The target is creatinine amidohydrolase: MRFAEMTAPEIRGIDRDRAVLVAPIAACEQHSGHLPVITDAVLVGAVADGLEAARPDRVLLLPVQWLGASEHHLPFGGTLTATLPTYEQMLIEILTPPLRDGFRRVLLLNGHGGNIDPLHVALRRLDAAFPDAVLTGAAYWELAAGEIAALCEGPRKSMGHACEIETSMMMHLRPDLVREDRIRDDPSPGVAPEGLFHAVDFGRRTERGAVGYPSYASAEKGGKMLEAIVPKVVEAADRVLEMPVG

The starting nanobody, numbered sequentially, is: AVQLQASGGGFVQPGGSLRLSCAASGFIFSLYAMGWFRQAPGKEREFVSAIAPSGGKTYYADSVKGRFTISRDNSKNTVYLQMNSLRAEDTATYYCAARFSPYGSSTRYYNYWGQGTQVTVSS

Co-folded model of the target and the binder:
């Protein structure tokens, strides 16, 4: 079920106990010289579309929220952002009406690393207001970390930024938006010390605004990554559907 | 290896019917929207019809609405095009194509293409 394609009476007719509300959240931010600023929305949108296609009667899919928390990308330009307090409040305000309407299961499906902290805060604040609801969030790449690592050919086996993973999936989904002649590896990305979070913007952390090795990307690999990711996201949504409310 | 094997083309008189089939392998069929495109000699490839991965939504070019019906069977990894009330202008090579969701009419967004099957409508 696609929320934006339904009428208000049709949405009122949904059995709320059988549905999970899936909110894809993204960003509009710099992705080095080879990927467009809308990359996160394209990727999470595709993963969310695959989830809804697998569970069309149990998943109520919201439209992709294209604006995210991207202040750490501002030094490169080509970036639109909310502040962290504004972004967490925006997530609360998106989810409050359906929760008041009796939807009891929520999955924030995240496509951008900068959204992780504010989505956790937003869900904790919503739990205080709706203690009977199941309020969950996940980054799509974390749900399939092992499968993604097995498909990576470059030195980095995990999600970065404008990396082998994102570039491969974009080559598969939107080859028209990938500037293959502009692909450059960023071999000196700032890496937080083991066990520490390091708050640092991408202008100070990276040379080219990327984290990883996009030169290893291929469209074929992008297709395989999406085919590995979607079943893992479906499994996560199925677990949310099985969680008791109350 | 990805394969899209189109079949069911042939020679038919105006007003006749044909059913095209496209068998897919090498990818997870149920994650892909399927489309039919056609190309007449000396013309650009044009959109005919598309169907969502679940089969729940269909899209048609205006020139074929009411005459052509797209369908899919995810258990058989196959998409179909039922072509009724055929006209001389329907003469073309018909190609099936696959796109990772969502579906659309633009050729540049389709990941995989079949070899095509010839449809000839002539009196």

Every structure and binding change here is computed by a model, not measured.

Problem: The nanobody's F27, in CDR1, grazes target E227, and its K57, in CDR2, forms a salt bridge with target E5. Would F27L plus K57G disrupt binding?

Solution: Yes, predicted binding is severely disrupted. The mutant cannot be placed reliably on the target, and neither replacement can be blamed alone. The starting sequence remains the working design.

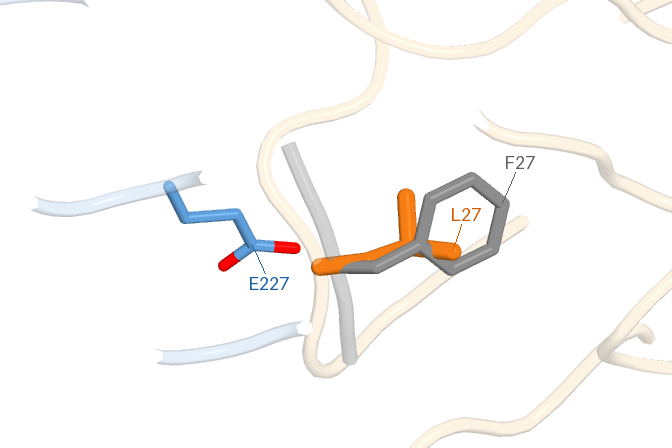
F27L beside target E227, with the old side chain gray, the new one orange and the target blue. In every panel, a dashed line is a polar contact in that particular model; some don't hold up in repeat predictions, and the text doesn't count them.

Problem: In CDR1, I28 rests on target E227, and L31 on E227 and V230. In CDR3, N111 touches target H172 and hydrogen-bonds to its backbone. Would I28T, L31M and N111Q together give a better binder?

Solution: Yes, a better predicted binder, and all three enter the working design. T28 hydrogen-bonds to target E227 through both backbone and side chain, while M31 meets target E227 and P231. Q111 still touches target H172 without the hydrogen bond, and the binder's K57 loses its salt bridge. The new bonds may outweigh these losses, though no replacement is tested alone.

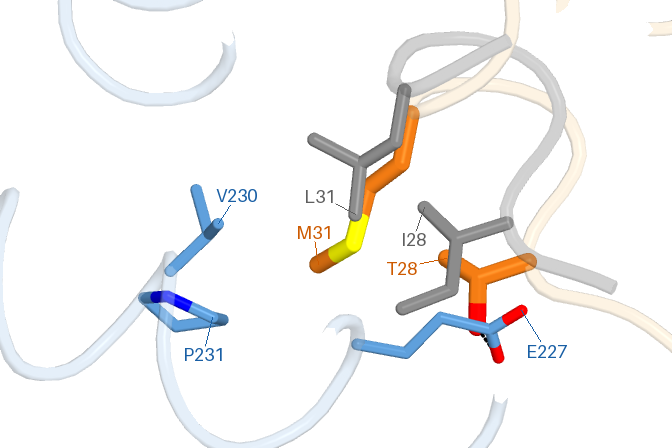
L31M and I28T with target E227, V230 and P231.

Problem: S54, in CDR2, has no lasting contact with the target. What happens when the binder carries S54F?

Solution: Predicted binding improves, so the replacement stays. F54 lies against target A53 and A54. These small helical residues probably offer an exposed nonpolar patch that a ring can cover.

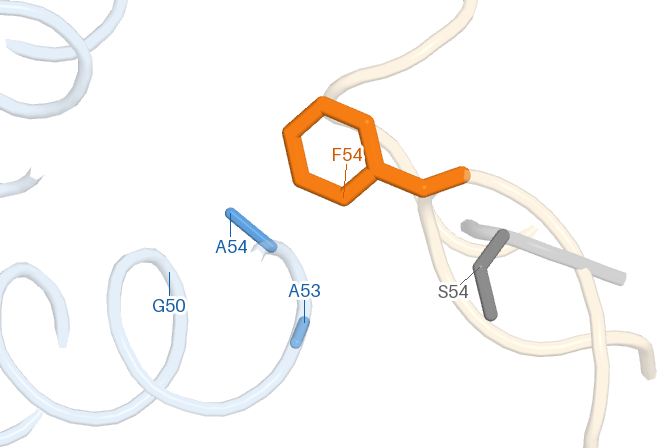
S54F with target G50, A53 and A54.

Problem: In CDR3, F100 nestles among target A46, L173, L226 and V230, while Y112 leans on target H172. True or false: the F100L, Y112A mutant binds less tightly than the working design?

Solution: True, it is predicted to bind far less tightly, with no dependable bound arrangement. Shrinking both aromatic side chains plausibly removes too much packing.

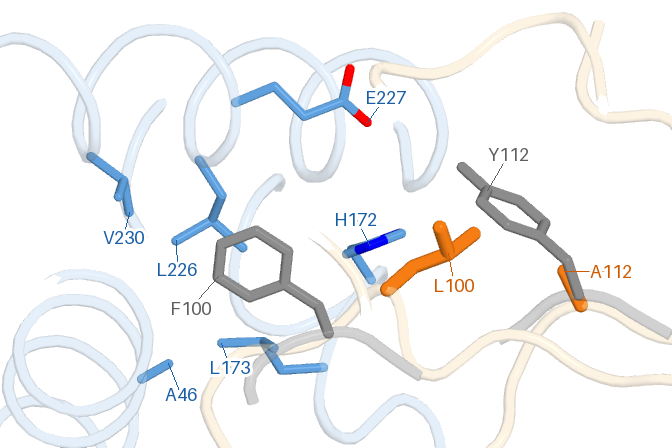
F100L and Y112A overlaid on the working design's pose, with target A46, H172, L173, L226, E227 and V230.

Problem: The binder's M31 touches target E227 and P231, its F100 occupies that hydrophobic cluster, and its Y103, in CDR3, has no steady partner. Is combining M31K, F100L and Y103V favourable or unfavourable?

Solution: Strongly unfavourable in the prediction, which again finds no convincing complex. Both mutants containing F100L fare badly, making it a suspect, but other replacements accompany it each time.

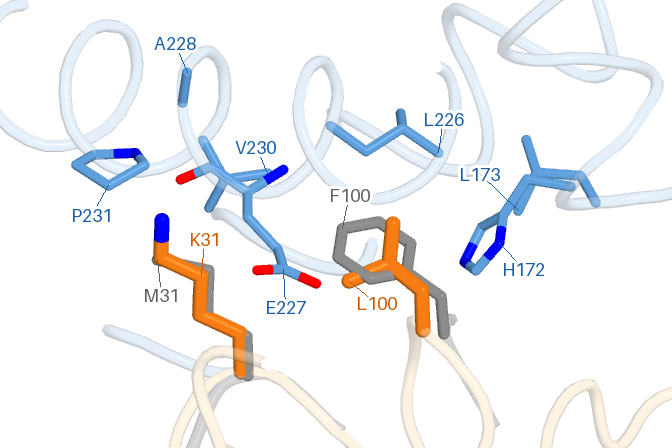
F100L and M31K overlaid on the working design's pose, with target residues including L173, L226, E227, V230 and P231.

Problem: The binder's F54 covers target A53 and A54, and its Q111 touches target H172. Is F54W with Q111V a help, a hindrance, or neither?

Solution: A hindrance to modelled binding. W54 and V111 keep the same partners, so the contacts do not explain the decline.

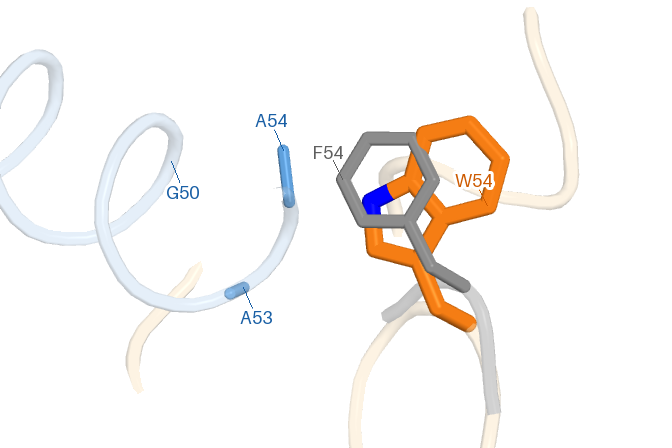
F54W with target G50, A53 and A54.

Problem: The binder's F54 sits on the target's alanine pair, while S101, in CDR3, touches target D49. Would F54S plus S101A disrupt binding?

Solution: Yes, computed binding weakens. A101 keeps the contact with target D49, but S54 loses the alanines. Undoing the earlier gain at position 54 is the likely cause.

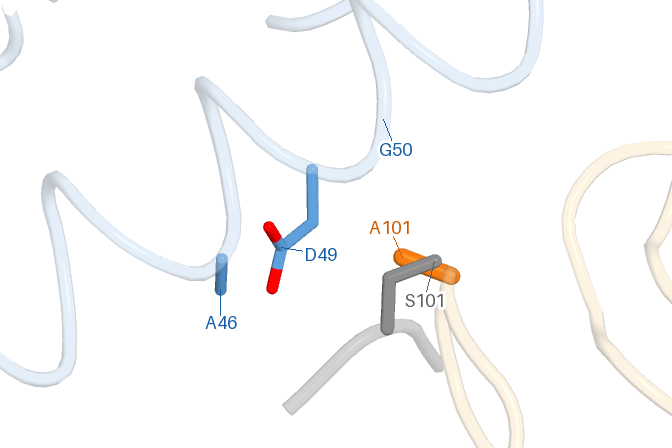
S101A with target A46, D49 and G50.

Problem: Would F54N alone, swapping the binder's ring on target A53 and A54 for an amide, give a better binder?

Solution: No, a worse one is predicted. N54 hydrogen-bonds to the backbone of target A53, but that apparently fails to repay the lost nonpolar packing.

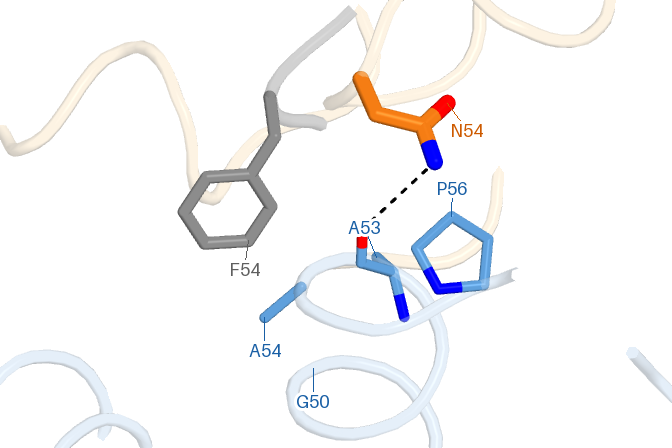
F54N with target G50, A53, A54 and P56.

Problem: In CDR3, S101 contacts target D49, which neighbouring P102 only brushes. What happens with S101A and P102T together?

Solution: Binding is expected to improve, and both join the working design. A101 and T102 each rest against target D49. Removing proline's rigid ring may let the loop settle closer, although the credit belongs to the pair.

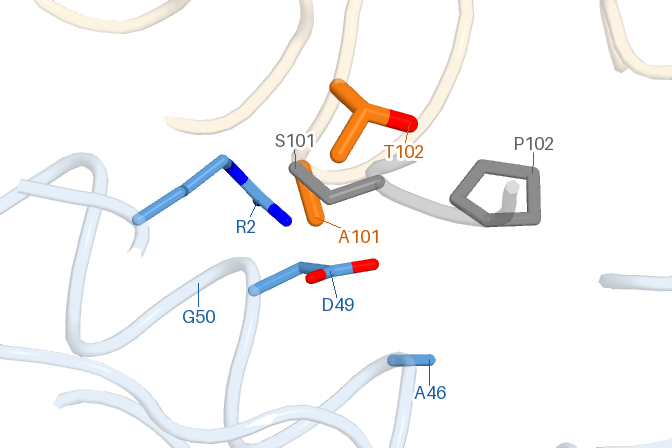
S101A and P102T with target R2, A46, D49 and G50.

Problem: The binder's T28 hydrogen-bonds to target E227, and its Q111 lies against target H172. True or false: the T28R, Q111Y mutant binds less tightly than the working design?

Solution: True, predicted binding is weaker. Yet R28 still hydrogen-bonds to target E227, and Y111 reaches target A219 as well as H172. The binder's M31 and F100 also gain contacts with target V230 and E227, respectively. The contacts give no clear reason for the loss: touching more residues need not help.

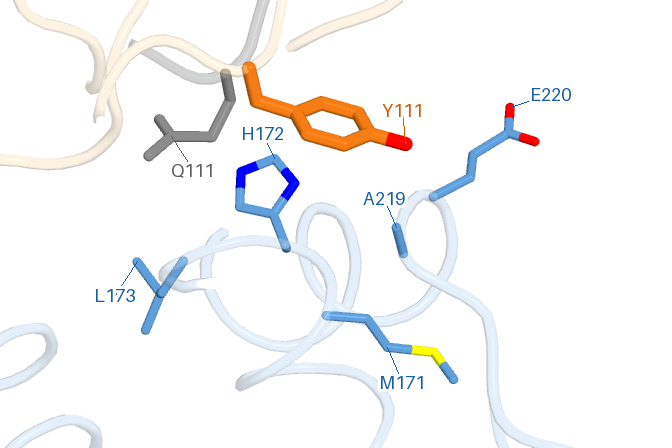
Q111Y with target M171, H172, L173, A219 and E220.

Problem: Y32, in CDR1, presses against target H172 and E227 and hydrogen-bonds to both. Is Y32W favourable or unfavourable?

Solution: Highly unfavourable for predicted binding, leaving no trustworthy placement. Tryptophan is bulkier and lacks tyrosine's hydroxyl, so it probably cannot bridge the same partners.

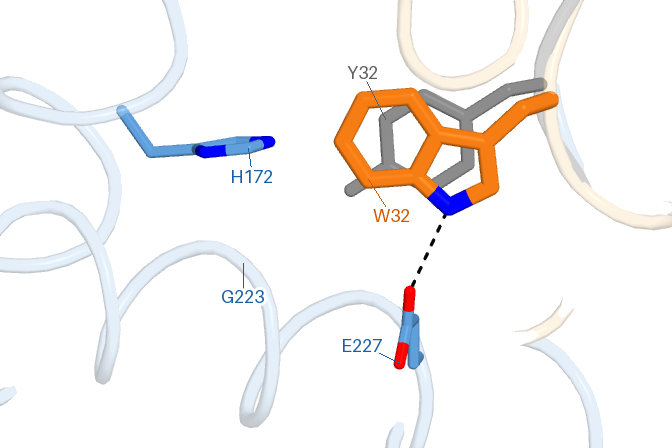
Y32W with target H172, G223 and E227.

Problem: Y32S puts a small hydroxyl-bearing side chain where the binder's tyrosine links target H172 and E227. Is it a help, a hindrance, or neither?

Solution: A major hindrance, according to the model, which cannot settle on a complex. Serine is presumably too short to reach. Taken with tryptophan, this suggests that the site needs tyrosine's particular combination of ring and hydroxyl.

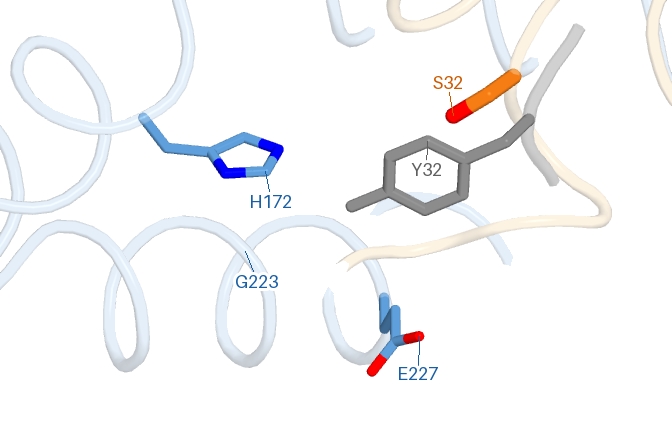
Y32S with target H172, G223 and E227.

Problem: The binder's Y112 rests on target H172. Would Y112Q disrupt binding?

Solution: Yes, modelled binding suffers. Q112 only skims target H172, suggesting that a flexible amide is a poor substitute for a broad ring against this histidine.

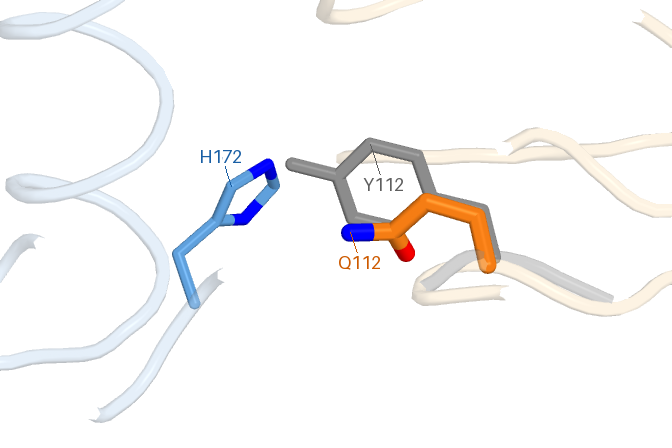
Y112Q with target H172.

Problem: The binder's F54 covers target A53 and A54, and Y109, in CDR3, lies against target R174. Would F54N with Y109R give a better binder?

Solution: No, a roughly equivalent one is predicted, so the working design stands. N54 makes only glancing contact with target A53 and P56, while R109 touches target R174 despite their like charges. Since F54N alone hurts an earlier design, Y109R may compensate, but the contacts do not show how.

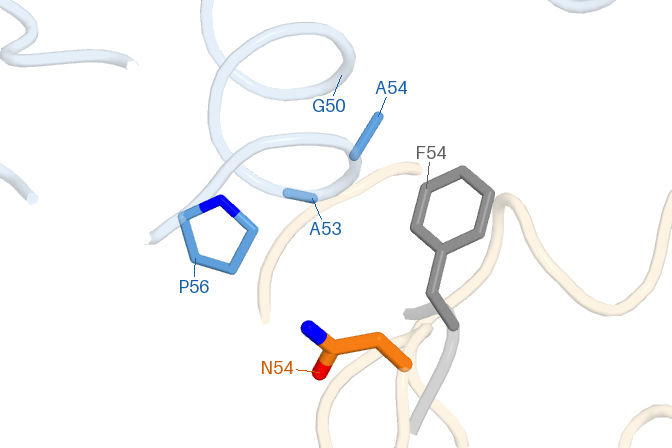
F54N with target G50, A53, A54 and P56.

The best design carries I28T, L31M, S54F, S101A, P102T and N111Q. It has a confidently modelled interface and is predicted to bind far better than the starting nanobody.

Its sequence is: AVQLQASGGGFVQPGGSLRLSCAASGFTFSMYAMGWFRQAPGKEREFVSAIAPFGGKTYYADSVKGRFTISRDNSKNTVYLQMNSLRAEDTATYYCAARFATYGSSTRYYQYWGQGTQVTVSS

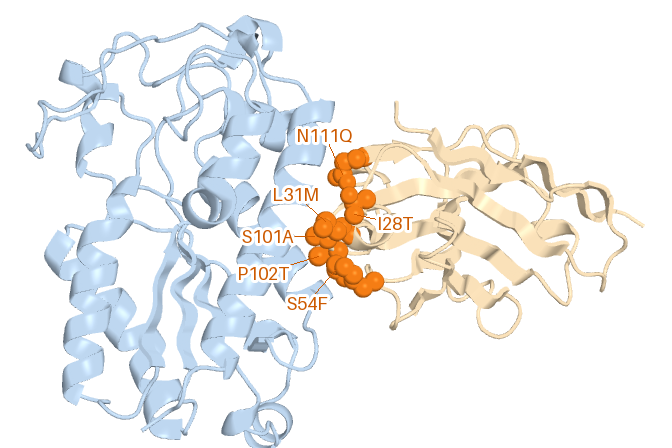
The final complex, with the target pale blue, the binder pale orange and the replaced side chains as orange spheres.

So what does this target want? The predictions favour a binder that surrounds target H172 and E227. Tyrosine at binder position 32 bridges them, and an aromatic ring at 112 supports the histidine. T28, M31 and Q111 are favoured as a set, with threonine supplying hydrogen bonds to the glutamate.

On the target's nonpolar surfaces, the predictions favour phenylalanine at binder position 54, over A53 and A54, and probably at 100, among A46, L173, L226 and V230. The binder's A101 and T102 together suit target D49, while its R108, never varied, forms a salt bridge with target D176.

They argue against tryptophan or serine at 32, small polar residues at 54, glutamine at 112, and combinations that shrink F100. A new hydrogen bond or an extra contact is no guarantee of better predicted binding, especially when it costs a well-placed ring.